The target was a CENP-V/GFA domain-containing protein, or possibly one domain of it.

Target sequence: MVPEGETVEGGCLCGAIRYKLTGPTLYCTQCCCIDCQKATGTGHTTIIGIHRDQLDVAGSPKIYTTHGDTGGRVNRHFCGECGGRLYTSGDLPGPIVMVQAGSLDDPNVVTPSTVIYTKDATQWDRFDPALPAFPAMGKRSPEAQAALDEIKRRPVTTAVM

Its site combined strands, loops and a helix near the end of the chain. The starting binder, a 63-residue minibinder, lay against it with two helices.

Starting binder sequence: GNAALRRLRFLLKTLDEFEETMEEYKKKNNDDDDEEYEYEFEQYQGILMEGILNVYKKLKKEQ

Computed backbone of the complex, before any changes:
């Protein structure tokens, strides 16, 4: 995970596009969906969710846009010179952009915590069996919902103060 | 401060902003097919919720 206030860098293969990513990261997930496979040429991609204001891009990526089932845009940003994939934005992700972890100068600064769209996973692609894995999208787990309910139930009189 | 607690607050704030975006999108794009909207938004919401759970577990262990 990238800690709050810490900045890491990344970019495409040829260096024409560079970025700075400032923590904290929202999540890191491995996505096996067909679109991610085709967009990267791999069995899955690894994406880092961050707030759009946490990404500062230098250079001019090209954008390839598709539309989801509801017509919402999915904008894949990549380098027009070398093809390096950088990040995805869109209408439904709203404030969240998804950075390709493989575009980091040091990808080891993040660690995936989930695997999604395993129904599309290839037979030769393997993942840490301890990671929560979901056939399509991660359902809101009862455990995650209970945690959120607990957090919101506490008006939190002064737990931090 | 506690770094895990600050991260949790950031995740919760981002979840609120995401849910506002979802409501605005539904209003602007007409809801001819409400189930398609719910499914697609649930995909992004679910990942964020798992992130919240992971941080919450760390906070509980530290107590």
């Amino acid at each position: 995970m990238v800690p709050e206030g810490e900045t890491v860098e990344g970019g495409c293969l040829c260096g024409a596009i560079r970025y700075k990513l400032t923590g904290p990261t929202l999540y890191c997930t491995q996505c096996c969906c067909i679109d991610c496979q085709k967009a990267t040429g791999t069995g899955h991609t690894t994406i880092i969710g961050i707030h759009r204001d946490q990404l500062d891009v230098a250079g001019s990526p090209k954008i390839y846009t598709t539309h989801g089932d509801t017509g919402g845009r999915v904008n894949r940003h990549f380098c027009g010179e070398c093809g390096g994939r950088l990040y995805t934005s869109g209408d439904l992700p709203g404030p969240i952009v998804m950075v390709q972890a493989g575009s980091l100068d040091d990808p080891n600064v993040v660690t995936p915590s989930t695997v999604i769209y395993t129904k599309d996973a290839t037979q030769w692609d393997r993942f840490d069996p301890a990671l929560p894995a979901f056939p399509a999208m991660g359902k809101r787990s009862p455990e995650a919902q209970a945690a959120l309910d607990e957090i919101k139930r506490r008006p939190v009189t002064t737990a931090v103060m | 401060g506690n770094a895990a607690l600050r991260r949790l607050r950031f995740l919760l704030k981002t979840l609120d902003e995401f849910e506002e975006t979802m409501e605005e999108y539904k209003k602007k794009n007409n809801d001819d097919d409400d189930e398609e909207y719910e499914y697609e938004f649930e995909q992004y919401q679910g990942i964020l919720m798992e992130g919240i759970l992971n941080v919450y577990k760390k906070l509980k262990k530290e107590q």

The binder's first helix ran past target P24, L26 and H51 toward the loop from D91 to P95. Its second met target T70, L92, Y27 and the stretch from M137 to I151. All structures and binding outcomes here were computed, not measured. Each candidate was made from, and compared with, the best design so far, called the parent.

The first candidate carried Y44E, and the modelled interface deteriorated. The binder's tyrosine had rested against target L92 and P93, whereas the glutamate variant could not be placed reliably. A charged carboxylate was probably a poor replacement for an aromatic ring on this nonpolar patch.

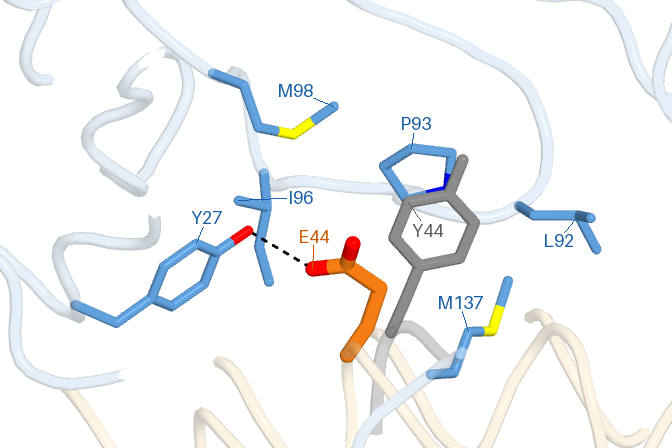
Y44E near target L92 and P93, with the old side chain in gray, the new one in orange and target residues in blue. These views use one predicted model apiece and draw its polar contacts as dashes; the text goes by what most predictions agree on, which may be fewer bonds.

With I47Q, in the second helix, the modelled interface improved greatly. Isoleucine had touched target Y27, I116 and M137. Glutamine kept only Y27 of these but formed a hydrogen bond to target T114, while binder L48 gained contact with target I96. An amide able to reach the threonine apparently suited this spot better than a purely nonpolar side chain. This candidate became the parent.

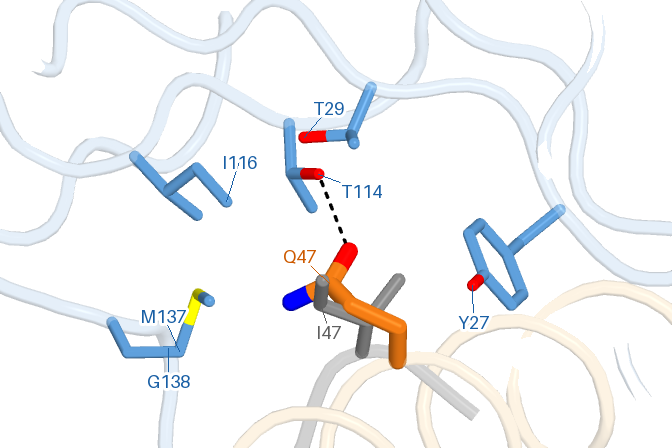
I47Q among target Y27, T114, I116 and M137.

L15F and L48R together made the modelled interface deteriorate sharply. Binder L15 had met target L148, and binder L48 had met target L26 and I96. No dependable pose emerged. Either a bulkier ring or a charge among nonpolar groups could have been responsible.

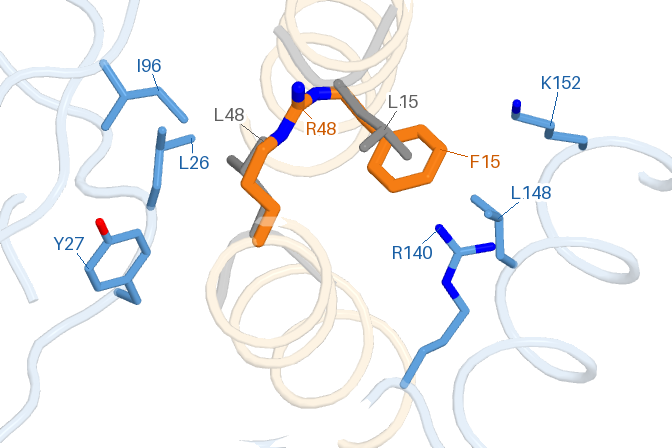
L15F and L48R with target L26, I96 and L148.

Next came E17T, and the modelled interface deteriorated severely. In the first helix, the glutamate had hydrogen-bonded to target H51, formed a salt bridge with R52 and leaned on P95. The variant's placement was uncertain. Threonine, short and neutral, probably could not stand in for a carboxylate reaching toward these polar partners.

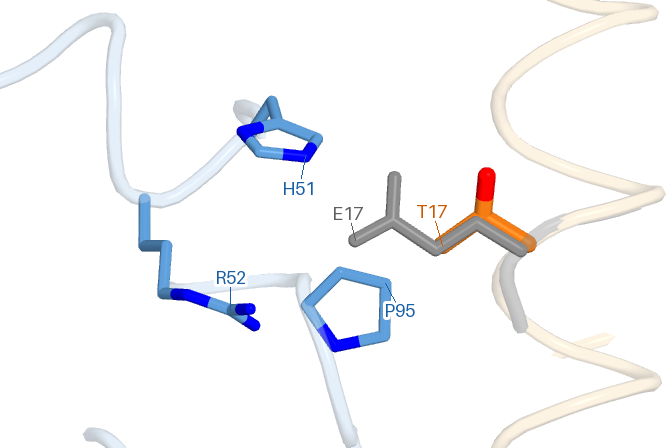
E17T beside target H51, R52 and P95.

Combining L12V with E17H also brought a large deterioration of the modelled interface, with no trustworthy pose. Binder L12 had only grazed target L148 and I151. Histidine can form hydrogen bonds but lacks glutamate's negative charge, making position 17 the likelier cause, although the valine was not tested alone.

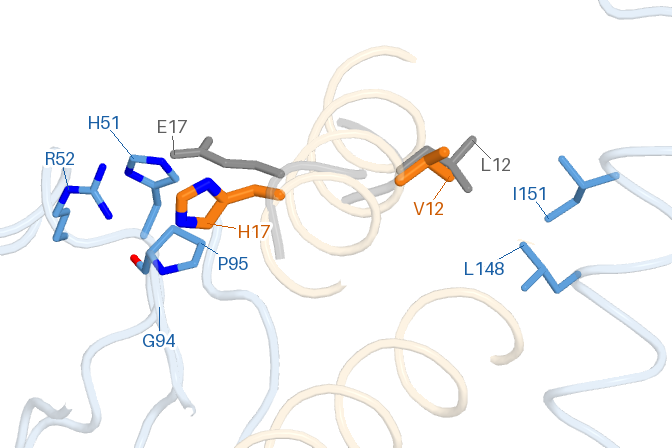
L12V and E17H, laid onto the parent's pose, near target H51, R52, L148 and I151.

Under L8K, the modelled interface deteriorated markedly. Lysine still touched target I151, as leucine had, and binder L12 and Y25 gained contacts. However, binder R7 lost target P24 and its hydrogen bond to the T25 backbone, and binder L11 lost target L26. The charged side chain may have shifted the first helix.

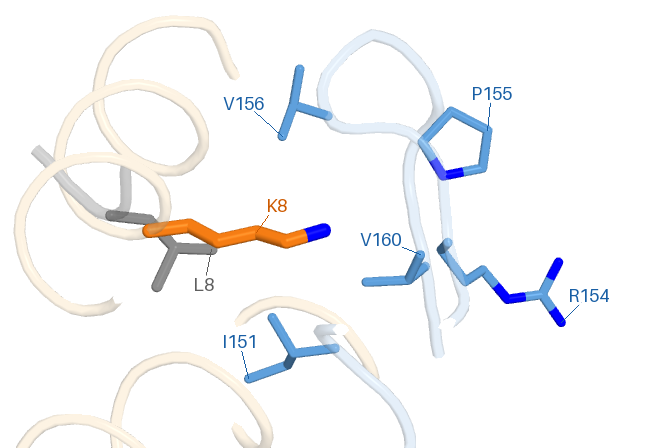
L8K near target I151, R154 and V156.

The pair F18L and Y56L caused the modelled interface to deteriorate. Leucine 18 retained the contacts with target P93 and P95. Leucine 56 retained target A147 and I151 but, having no hydroxyl, lost the tyrosine's hydrogen bond to E150. The salt bridge from binder E17 to target R52 also went. The cost could not be divided between the two substitutions.

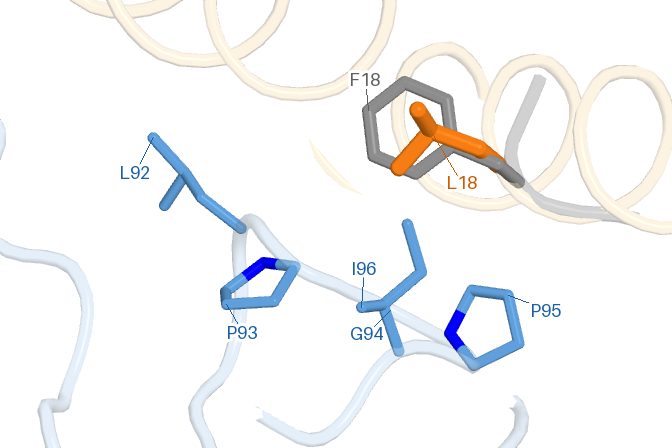
F18L beside target P93, P95 and I96.

When F41M was paired with K60Y, the modelled interface deteriorated. Methionine touched target L92, as phenylalanine had. Where lysine had merely brushed target E150, tyrosine lay against E150, I151, R154 and V156 and hydrogen-bonded to the backbone of the last two. These contacts did not explain the result, a reminder that more contact need not mean stronger predicted binding.

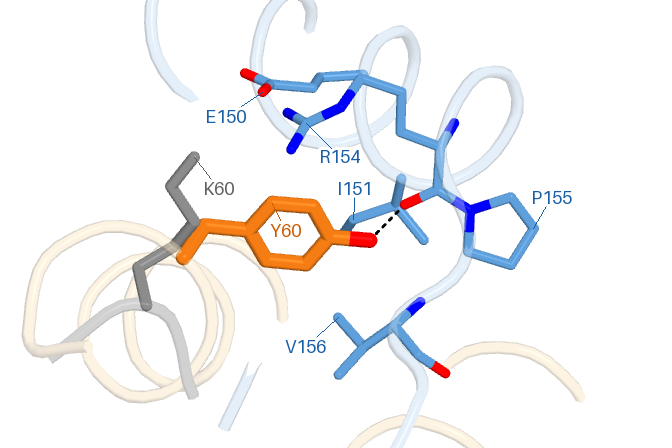
K60Y near target E150, I151, R154 and V156.

E17M with N54G led to a steep deterioration of the modelled interface, and the binder's position became unreliable. Methionine had the length of glutamate but no carboxylate for target H51 and R52. Binder N54 had scarcely reached target S113, though glycine could have weakened the second helix. Either may have contributed, but the result agreed with the earlier replacements of E17.

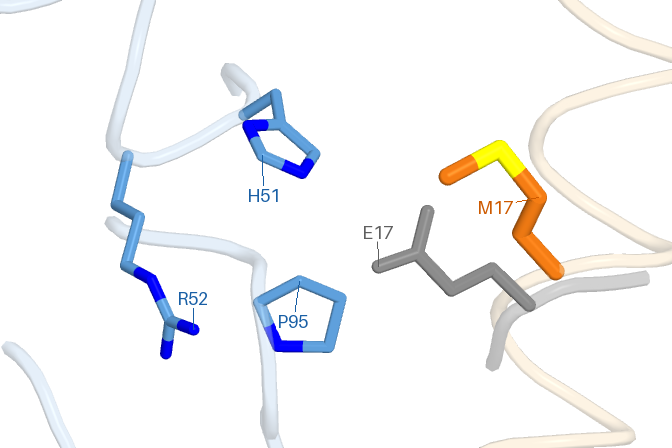
E17M beside target H51, R52 and P95.

After M49V, the modelled interface improved. Valine kept methionine's contacts with target R140, A144 and L148 and gave up Q145. Elsewhere, binder L5, L12 and F18 gained target V160, I151 and I96 respectively, while binder L48 lost I96. The compact side chain may have let the binder settle more comfortably against the target's helix. This became the new parent.

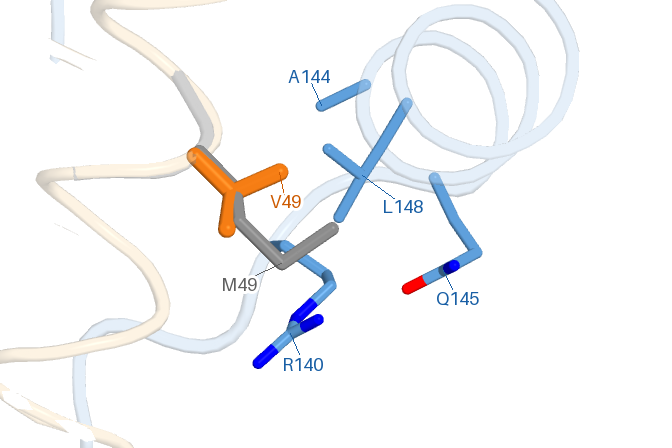
M49V among target R140, A144, Q145 and L148.

The candidate with L5F and L53Q showed a strongly deteriorated modelled interface. Binder L5 had touched target T157, V160 and M161, but phenylalanine reached only T157. Glutamine 53 kept target E143 and A144 and added A147, placing a polar group beside two alanines. Binder F18, E40 and E42 each lost a contact too. Neither substitution could be singled out.

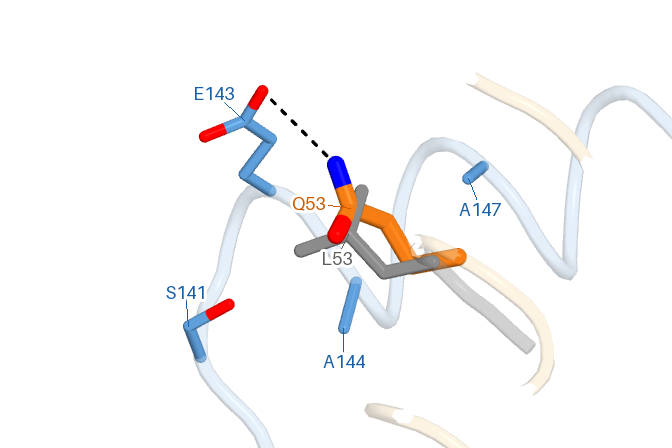
L53Q near target E143, A144 and A147.

F10Q and E40S were tried together, and the modelled interface deteriorated greatly. Binder F10 had covered target P24, L26, H51 and Q54. Binder E40 had met target G68 and L92 and hydrogen-bonded to both the backbone and side chain of T70. With the ring gone and position 40 shortened, no convincing pose remained, and either loss might have sufficed.

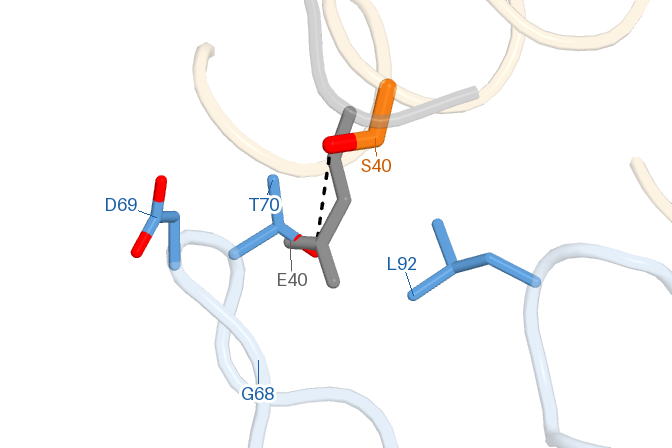
E40S near target G68, D69, T70 and L92.

K58E left the modelled interface essentially unchanged. Lysine had made only glancing contact with target M1, and glutamate had no lasting partner. Although binder L5 lost target V160 and binder Y56 lost its hydrogen bond to target E150, this peripheral position seemed to tolerate a charge reversal. The parent was retained.

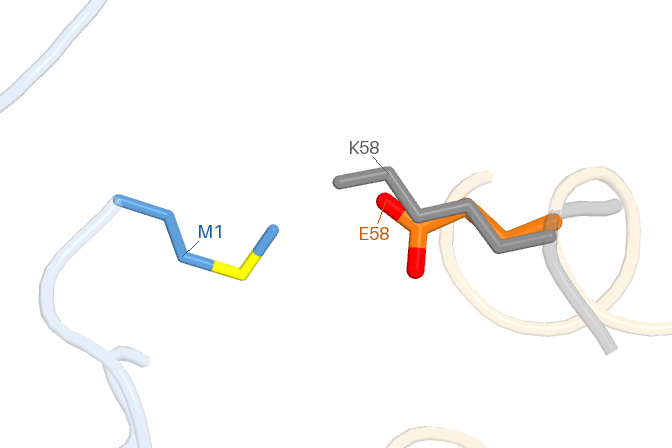
K58E near target M1.

With F18I and K57E, the modelled interface deteriorated heavily. Isoleucine kept target P93 and P95 but lost I96. Position 57 lost its salt bridge to target E143, which a second negative charge would be expected to repel. Contacts near the start of the first helix were also rearranged. The charge reversal was a plausible cause, but was not isolated.

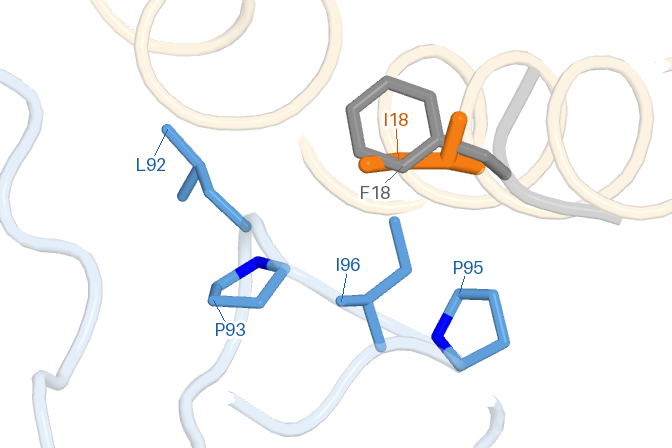
F18I beside target P93, P95 and I96.

For T14N with D32Y, the modelled interface improved. Asparagine kept threonine's contact with target L26 and added H51. In the binder's loop, aspartate had lacked a steady partner, whereas tyrosine lay against target T70 and hydrogen-bonded to the D69 backbone. Binder E36 also no longer sat close to the like charge of target D69. Better contact and less repulsion may both have helped, and the two substitutions were carried forward together.

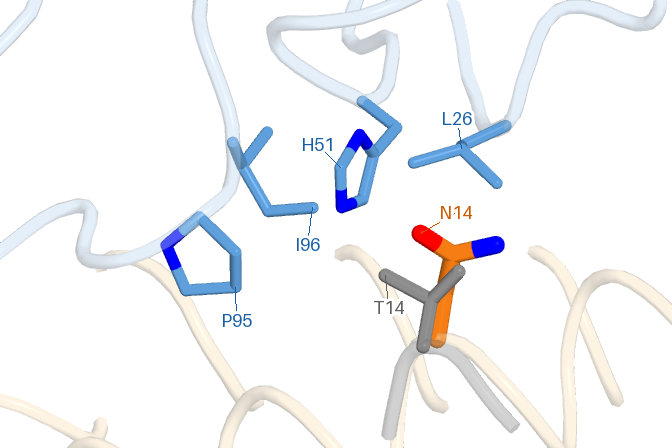
T14N among target L26, H51, P95 and I96.

F41I combined with G51W made the modelled interface deteriorate drastically, leaving no credible pose. Binder F41 had rested on target L92, and binder G51 had lain just within reach of target L26. Tryptophan may have needed room that was not there, though exchanging the ring at 41 for a branched side chain could also have mattered.

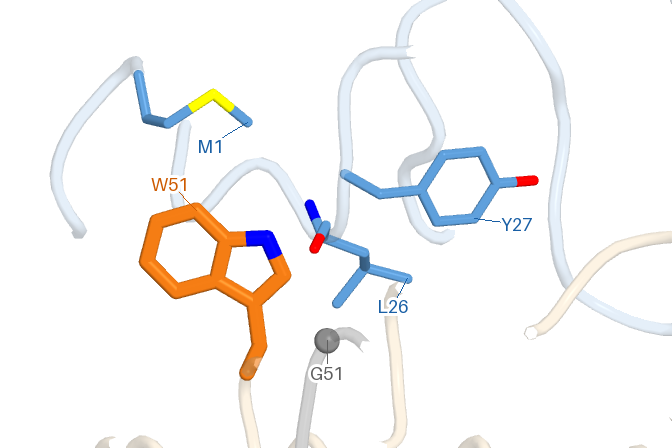
G51W near target M1, L26 and Y27.

R7H and T21N came next, and the modelled interface improved. Histidine preserved arginine's contacts with target M1 and P24 and its hydrogen bond to the T25 backbone. Asparagine kept target P95 and added hydrogen bonds to the backbone of D91 and L92, while binder E50 gained target A144. The amide's bonds to the loop offered the clearest explanation, though it was not tested separately. Both substitutions entered the parent.

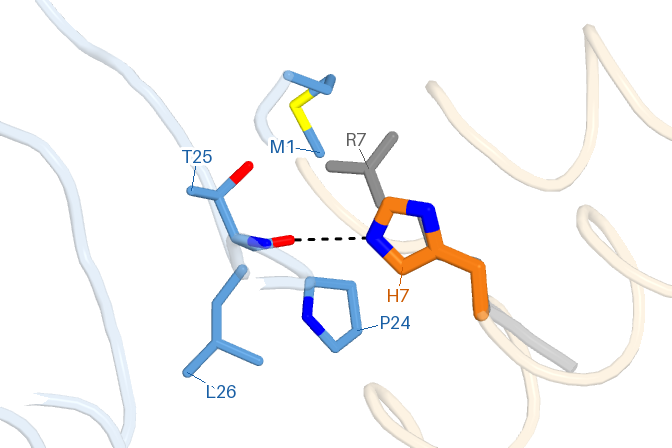
R7H beside target M1, P24 and T25.

Y32H neither improved nor worsened the modelled interface appreciably. Histidine still touched target T70 but lacked tyrosine's hydrogen bond to the D69 backbone, suggesting that this bond contributed little. The parent kept its tyrosine.

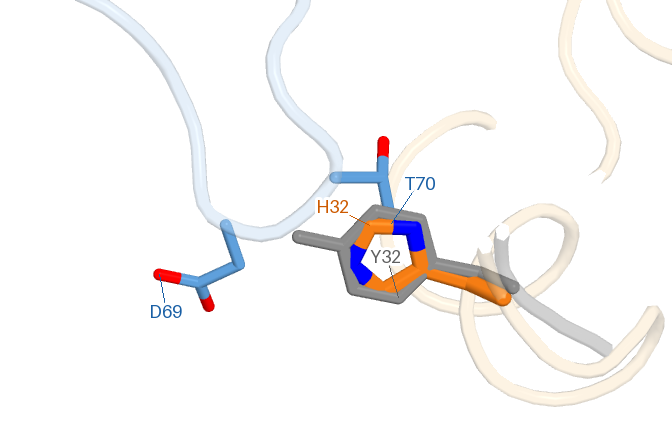
Y32H beside target D69 and T70.

The best design overall therefore carried R7H, T14N, T21N, D32Y, I47Q and M49V. Its modelled interface was greatly improved over the start and was predicted with confidence.

Final binder sequence: GNAALRHLRFLLKNLDEFEENMEEYKKKNNDYDDEEYEYEFEQYQGQLVEGILNVYKKLKKEQ

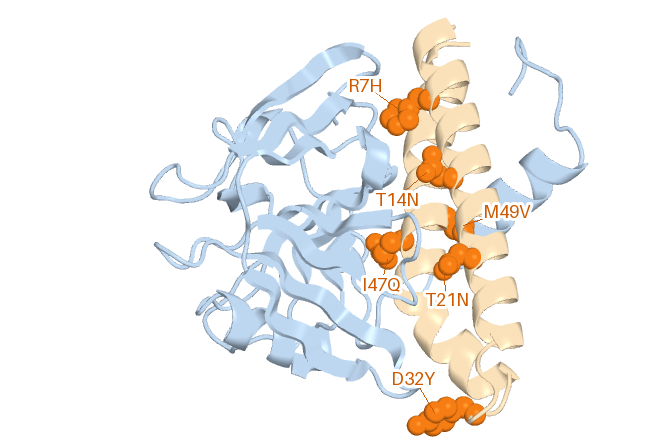
The whole final complex, with the target in pale blue, the binder in pale orange and side chains that differ from the start as orange spheres.

Taken together, the predictions favored a binder that covered the target's nonpolar patches and placed polar groups precisely among them. The clearest evidence came from single substitutions. Binder position 44 favored tyrosine over glutamate against target L92 and P93, and position 8 favored leucine over lysine against target I151. Position 49 did better with compact valine beside target A144 and L148. Position 47 favored glutamine reaching target T114, and position 17 favored glutamate, which still hydrogen-bonded to target H51 in the final model, although its salt bridge to R52 was absent.

Paired substitutions gave more tentative guidance. They favored asparagine at binder positions 14 and 21, the latter bonding to the target's loop backbone, and a ring at 32 beside target T70. They supported keeping the binder's aromatic F10, F18, F41 and Y56, its leucines at 15, 48 and 53, E40 at target T70, and K57 opposite target E143. The predictions argued against putting charges on nonpolar patches, removing the carboxylate at 17 and, less certainly, adding bulk at 51 or a negative charge facing target E143.